# Design review of a minibinder against the AimR pheromone receptor

The target is an AimR family lysis-lysogeny pheromone receptor from Bacillus, possibly a single domain of it.

Target sequence: MCGKALLYIVTGEKEKAATILRKYEKENGSLSPMKLCYLGIALEDRKLLEKSIELFYSQGCKFYSYLPRKILVYINKNGIIYKGDTK

Starting binder sequence: MRNLIKRVIKRLFSKHGIYSPVFTEFVVEVILTRVEELAERNGRPPSDSTVIRIIEKFISDIL

Folding the sequences together gives this model.
């Protein structure tokens, strides 16, 4: 699930990434912090990235929280959310 | 150390069909932060094999 969402994100297919993540949420009742991070990227929603950080911390997974934190730094520096890689 | 970390991440992402220089750099920075934390805690940098194991686990968990 996470790998497929990430693949859509890095190829710039944010709607597809959001669709599969929302479907997963609906079917399972929740999203893990990692899936919330990917949904935040896909929807360009800083609040979801911040929630991902909170949840990683509450689960004792400080190390994993560095990923959404580095993404937020990128957004602040560049003024836009990551849109995937252009070739 | 950065070059080693980047090569391993690129290799693992490639195995999963992921080709993203920008996202690779996010992960490189995450791993470097962890390596620096361990070096400070232990008084010496982790071995290459330890770093590779950390990367493999992290990539497995985010894919």
């Amino acid at each position: 699930m996470c790998g497929k969402a990430l693949l859509y994100i890095v190829t710039g297919e944010k709607e597809k990434a959001a669709t599969i993540l929302r479907k997963y949420e609906k079917e399972n009742g929740s999203l893990s912090p990692m899936k919330l991070c990917y949904l935040g990227i896909a929807l360009e929603d800083r609040k979801l990235l911040e929630k991902s950080i909170e949840l990683f911390y509450s689960q004792g997974c400080k190390f994993y929280s560095y990923l959404p934190r580095k993404i937020l730094v990128y957004i602040n520096k560049n003024g836009i959310i990551y849109k995937g890689d252009t070739k | 150390m950065r070059n080693l970390i980047k090569r391993v991440i690129k290799r693992l992402f490639s195995k999963h069909g992921i080709y993203s220089p920008v996202f690779t750099e996010f992960v490189v920075e995450v791993i470097l932060t962890r390596v620096e934390e361990l070096a400070e805690r232990n008084g010496r940098p982790p071995s290459d094999s330890t770093v590779i194991r950390i990367i493999e686990k992290f990539i497995s968990d985010i894919l």

All structures and outcomes here are computed predictions, plausible but untested by experiment.

Trial 1. E29D/K57E scores level with the starting design, which remains the reference, or best design so far. On binder helix 2, the shorter Asp29 still reaches target Lys70. On helix 3, residue 57 only grazes target Tyr64 with either charge, which may explain why the reversal is tolerated.

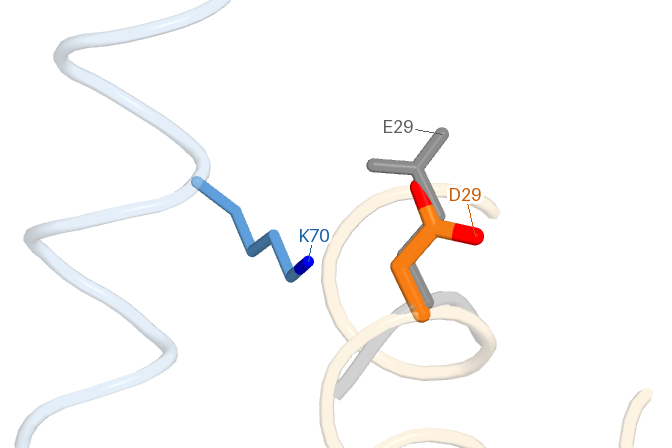
E29D beside target Lys70, with the old side chain in gray, the new one in orange and the target in blue. Throughout, dashed lines are the polar contacts of just the one model drawn; the text counts only contacts that most of the models share.

Trial 2. S20H/F23L/F58Y scores far below the reference. In the binder's loop, His20 loses serine's hydrogen bonds to target Tyr82 and Asp85. Leu23 keeps target Leu6 but leaves Val10 and Leu67, and Tyr58 also leaves Leu67. These losses seem to outweigh gains elsewhere, including a salt bridge to target Lys62.

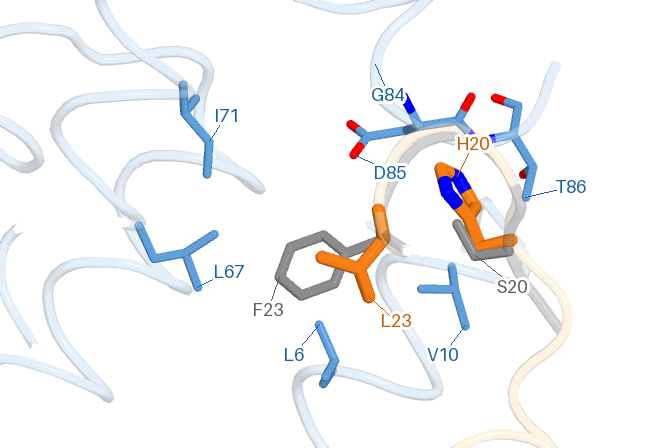
F23L and S20H among target Leu6, Val10, Leu67 and Asp85.

Trial 3. V22L/E40R scores above the reference and replaces it. On helix 2, Leu22 keeps target Tyr74 but gives up valine's contacts with Tyr82 and Asp85, while binder Ile62 gains target Leu67. Residue 40 has no lasting contact in either form. The added hydrophobic packing may help, but neither mutation can be credited alone.

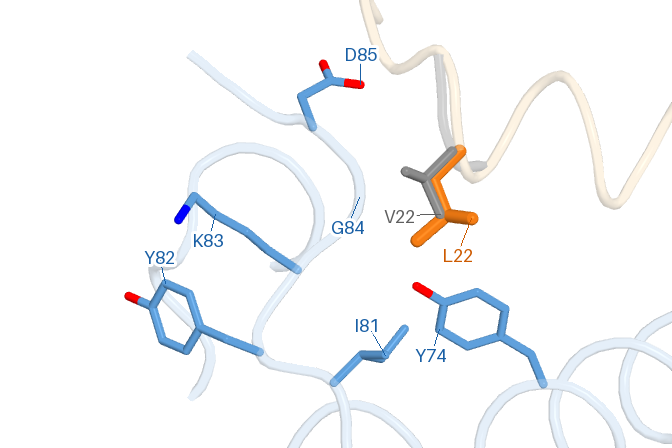
V22L near target Tyr74, Ile81, Tyr82 and Asp85.

Trial 4. With F58V/L63Y, the design scores far below the reference and cannot be placed reliably on the target. In the reference, binder Phe58 lies against target Phe63, Tyr64 and Leu67, and the terminal Leu63 makes a backbone hydrogen bond to target Gly3. Valine is probably too small to cover that patch, though the new tyrosine may also contribute.

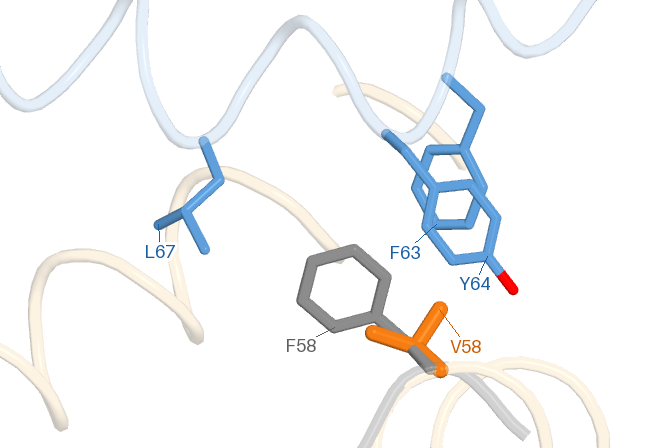
F58V laid onto the reference pose, with target Phe63, Tyr64 and Leu67.

Trial 5. F23I/E29D/I31Y falls far below the reference, with no dependable binding pose. Beforehand, binder Phe23 contacts target Leu6, Tyr38 and Leu67, and binder Ile31 contacts target Phe63. Since E29D is tolerated in trial 1, suspicion falls on the branched side chain at 23 or the bulky ring at 31.

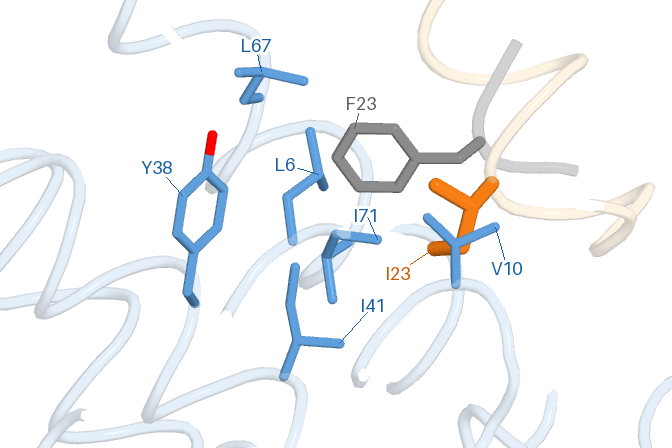
F23I with target Leu6, Val10, Tyr38 and Leu67.

Trial 6. Y19F/F26L/F58Y scores below the reference. Binder loop residue 19 stays at the fringe of target Asp85. Leu26 keeps target Lys70 but loses Ile71 and Tyr74, and binder residues 58 and 62 both lose target Leu67. As in trial 2, the added hydroxyl at 58 may suit this hydrophobic spot poorly, although its effect is not isolated.

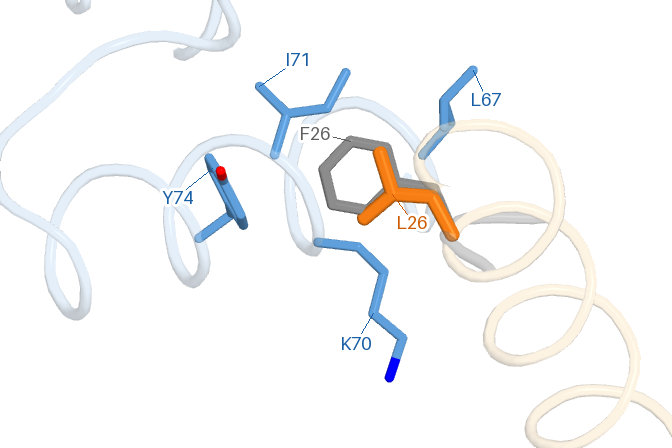
F26L beside target Leu67, Lys70, Ile71 and Tyr74.

Trial 7. E25R/E37D comes in above the reference, and both helix 2 mutations carry forward. Arg25 just brushes target Tyr74, where glutamate had no stable contact, and Asp37 loses its predecessor's hydrogen bond and packing with target Tyr66. The contacts do not explain the gain.

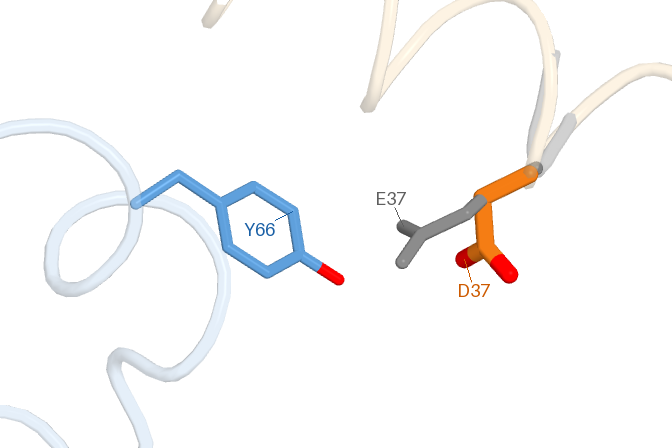
E37D and target Tyr66.

Trial 8. F23M/F26L/L63A scores above the reference and takes its place. Binder residue 23 trades target Leu6, Tyr38 and Leu67 for packing and a backbone hydrogen bond with Tyr82. Leu26 only skims the surface, where phenylalanine rested on target Ile71 and Tyr74, and Ala63 keeps the backbone bond to target Gly3. Binder Leu22 gains target Ile81, and binder Asp37 now hydrogen bonds to target Tyr66. A closer fit to the target loop at 81 and 82 may repay the loss of the rings.

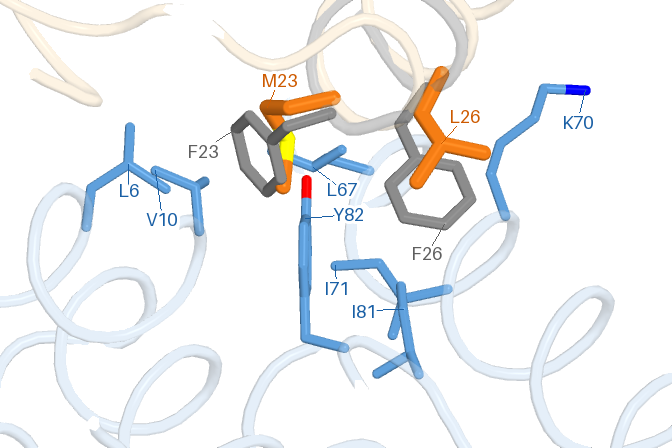
F23M and F26L among target Leu6, Leu67, Ile71, Ile81 and Tyr82.

Trial 9. M23A/F58W/I62A lands far below the reference, in a different pose. Binder residue 23 moves from target Tyr82 to Val10, residue 58 from the Phe63 patch to Leu6, and residue 62 from Met34 and Tyr38 to Leu7. Trimming two hydrophobic side chains while enlarging another plausibly spoils the original fit.

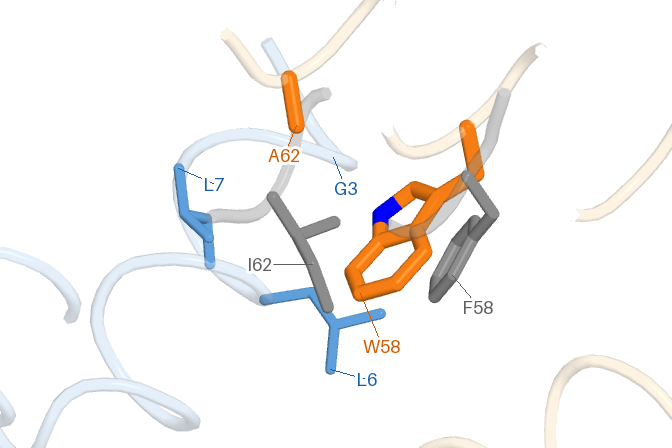
F58W and I62A near target Gly3, Leu6 and Leu7, with the old binder laid onto the new pose.

Trial 10. V30A/R34K/A63E scores far below the reference, and its placement is uncertain. In the reference, binder Val30 sits among target Phe63, Tyr66, Leu67 and Lys70, while binder Arg34 meets Phe63 and binder Ala63 bonds to target Gly3. Alanine may underfill the central site at 30, but the other mutations could share the blame.

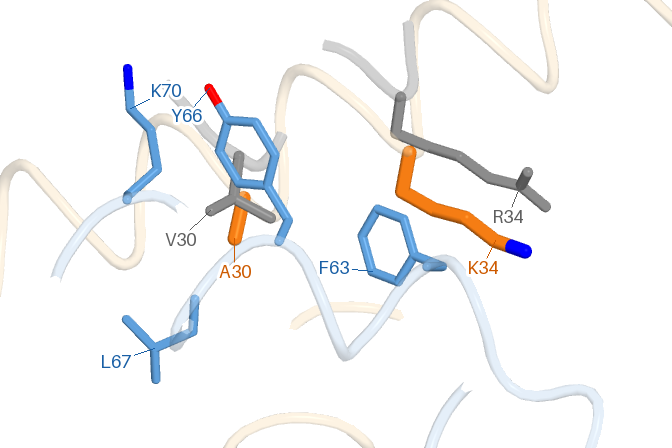
V30A and R34K with target Phe63, Tyr66, Leu67 and Lys70.

Trial 11. The pair I18V/T33E scores below the reference. Binder loop residue 18 adds target Val10 to its Leu6 contact, and Glu33 on helix 2 keeps target Tyr66 while adding a salt bridge to Lys70. However, binder Met23 loses its backbone bond to target Tyr82, a possible reason for the drop.

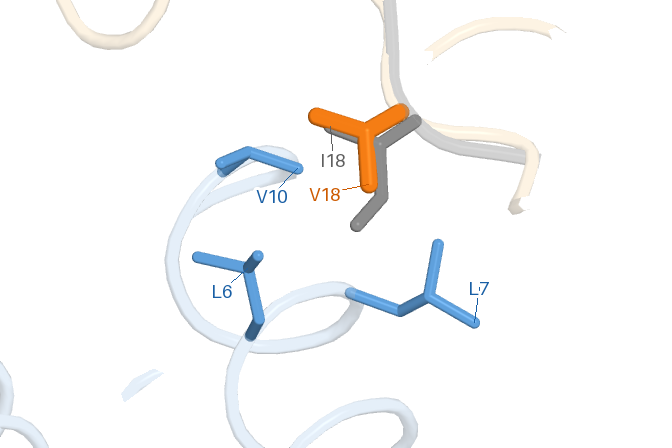
I18V beside target Leu6, Leu7 and Val10.

Trial 12. I5V/T33E scores about the same as the reference and is not kept. Residue 5, on binder helix 1, stays out of contact. Glu33 again pairs with target Lys70, so that salt bridge appears to bring little net benefit, perhaps because water competes for both charges.

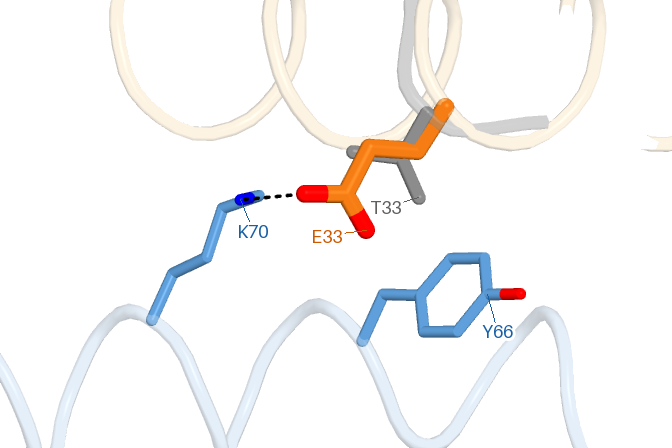
T33E beside target Tyr66 and Lys70.

Trial 13. R34K/D61E puts the design below the reference. Lys34 touches target Phe63 as arginine does, and binder Ile62 gains target Leu67. On helix 3, Glu61 still lies against target Tyr64 but loses aspartate's hydrogen bond. Its extra methylene may misplace the carboxylate, though a cost from R34K is not excluded.

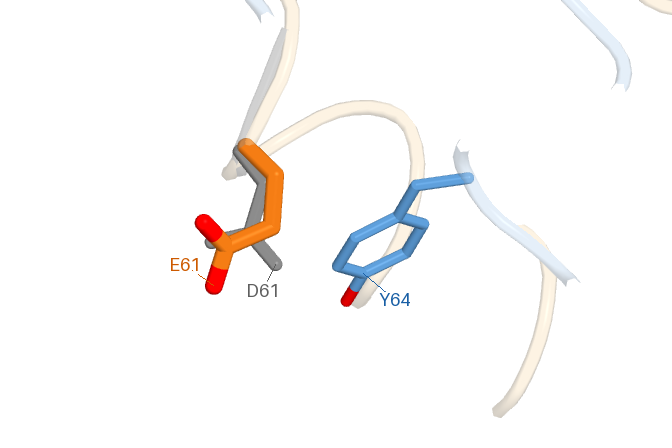
D61E and target Tyr64.

Trial 14. I9V/I18V scores on a par with the reference, which stays. Residue 9 on binder helix 1 makes no lasting contact, and Val18 again reaches target Leu6 and Val10. I18V and T33E are thus each tolerated apart, suggesting that the drop in trial 11 comes from combining them.

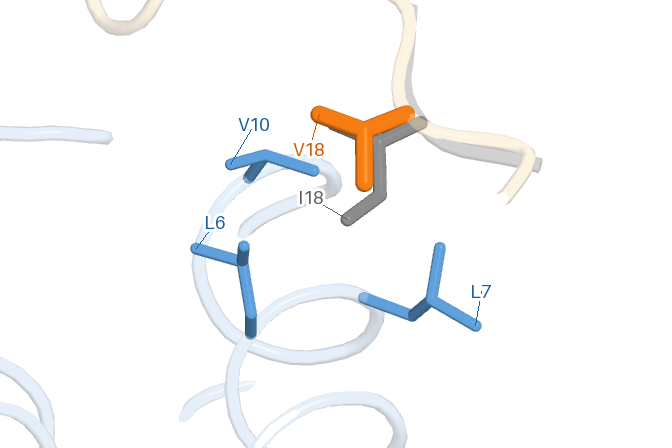
I18V with target Leu6, Leu7 and Val10.

Trial 15. R25F/V30W scores far below the reference, and the binder shifts pose. Phe25 takes over target Tyr66, Leu67 and Lys70, previously partners of binder Val30, while Trp30 moves to target Gly3 and Leu6. Tryptophan is probably too large for valine's site, and the new ring at 25 may compete for it.

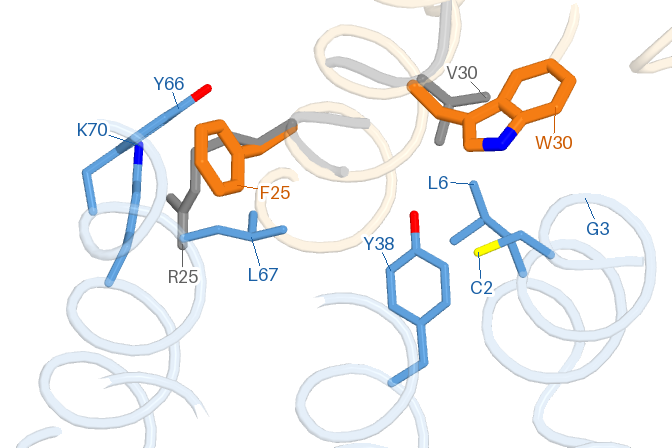
V30W and R25F near target Gly3, Leu6, Tyr66, Leu67 and Lys70, with the old binder laid onto the new pose.

Trial 16. L22P/V30T drops far below the reference. Pro22 keeps target Tyr82 but loses Tyr74 and Ile81. Binder Met23 leaves Tyr82 and Thr30 leaves target Lys70, although binder Leu26 settles onto target Lys70 and Ile71. Proline may distort the start of helix 2, and threonine brings a hydroxyl into a largely nonpolar site.

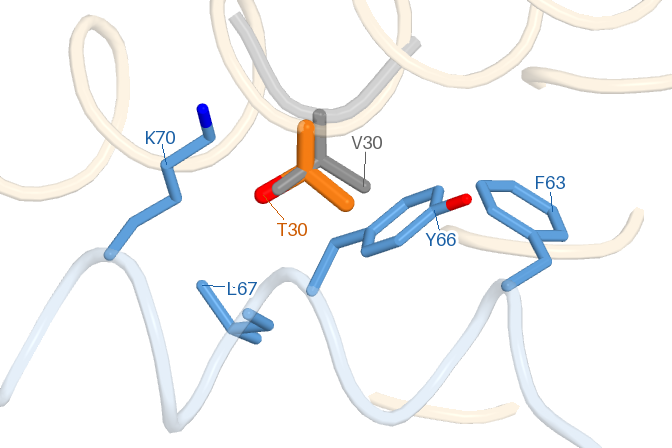
V30T among target Phe63, Tyr66, Leu67 and Lys70.

Trial 17. With L22F/V30I/D61F, the binder scores far below the reference. Ile30 keeps all of valine's partners. Phe61 adds target Met34 and Phe56 but loses the hydrogen bond to Tyr64. Phe22 leaves target Ile81, and the binder stretch from 20 to 23 releases target Tyr82 while gaining contacts with Asp85 and Leu67. The lost bonds to the two tyrosines may matter more than the added packing.

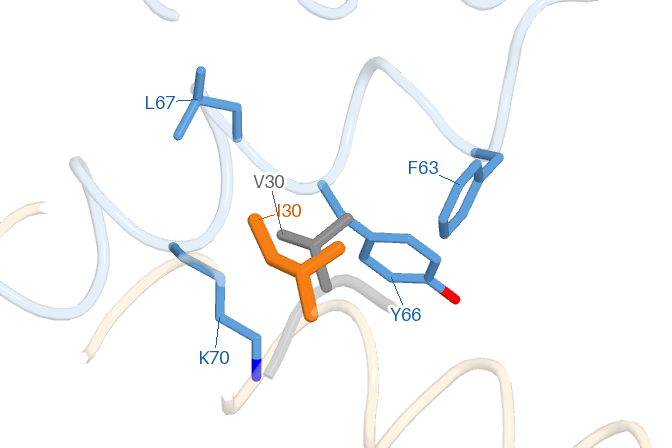
V30I among target Phe63, Tyr66, Leu67 and Lys70.

The best design is that of trial 8, carrying V22L/F23M/E25R/F26L/E37D/E40R/L63A. It scores far above the start, and its interface is predicted with confidence.

Final binder sequence: MRNLIKRVIKRLFSKHGIYSPLMTRLVVEVILTRVEDLARRNGRPPSDSTVIRIIEKFISDIA

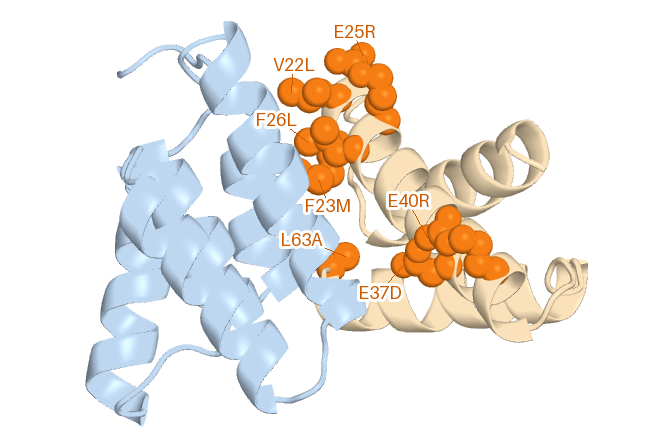
The final complex, with the target in pale blue, the binder in pale orange and side chains that differ from the start as orange spheres.

The predictions favor a binder that covers target Phe63 and Leu67 with closely sized hydrophobic side chains: valine at 30 and phenylalanine at 58, supported by Ile31, Arg34 and Ile54, with Ile62 on target Met34. At the target loop, they favor binder Leu22 against Ile81 and Tyr82, with hydrogen bonds to Tyr82 from binder Ser20 and through the backbone at Met23. Short acidic side chains at binder 37 and 61 bond to target Tyr66 and Tyr64, and alanine suffices at 63, where the backbone makes the contact.

Because the mutations come in groups, the warnings are inferences. The predictions disfavor resizing binder residues 30 and 58 or giving them a hydroxyl, placing proline or phenylalanine at 22, and giving up the hydrogen bond to target Tyr64. Extra packing or salt bridges alone should not be expected to strengthen binding.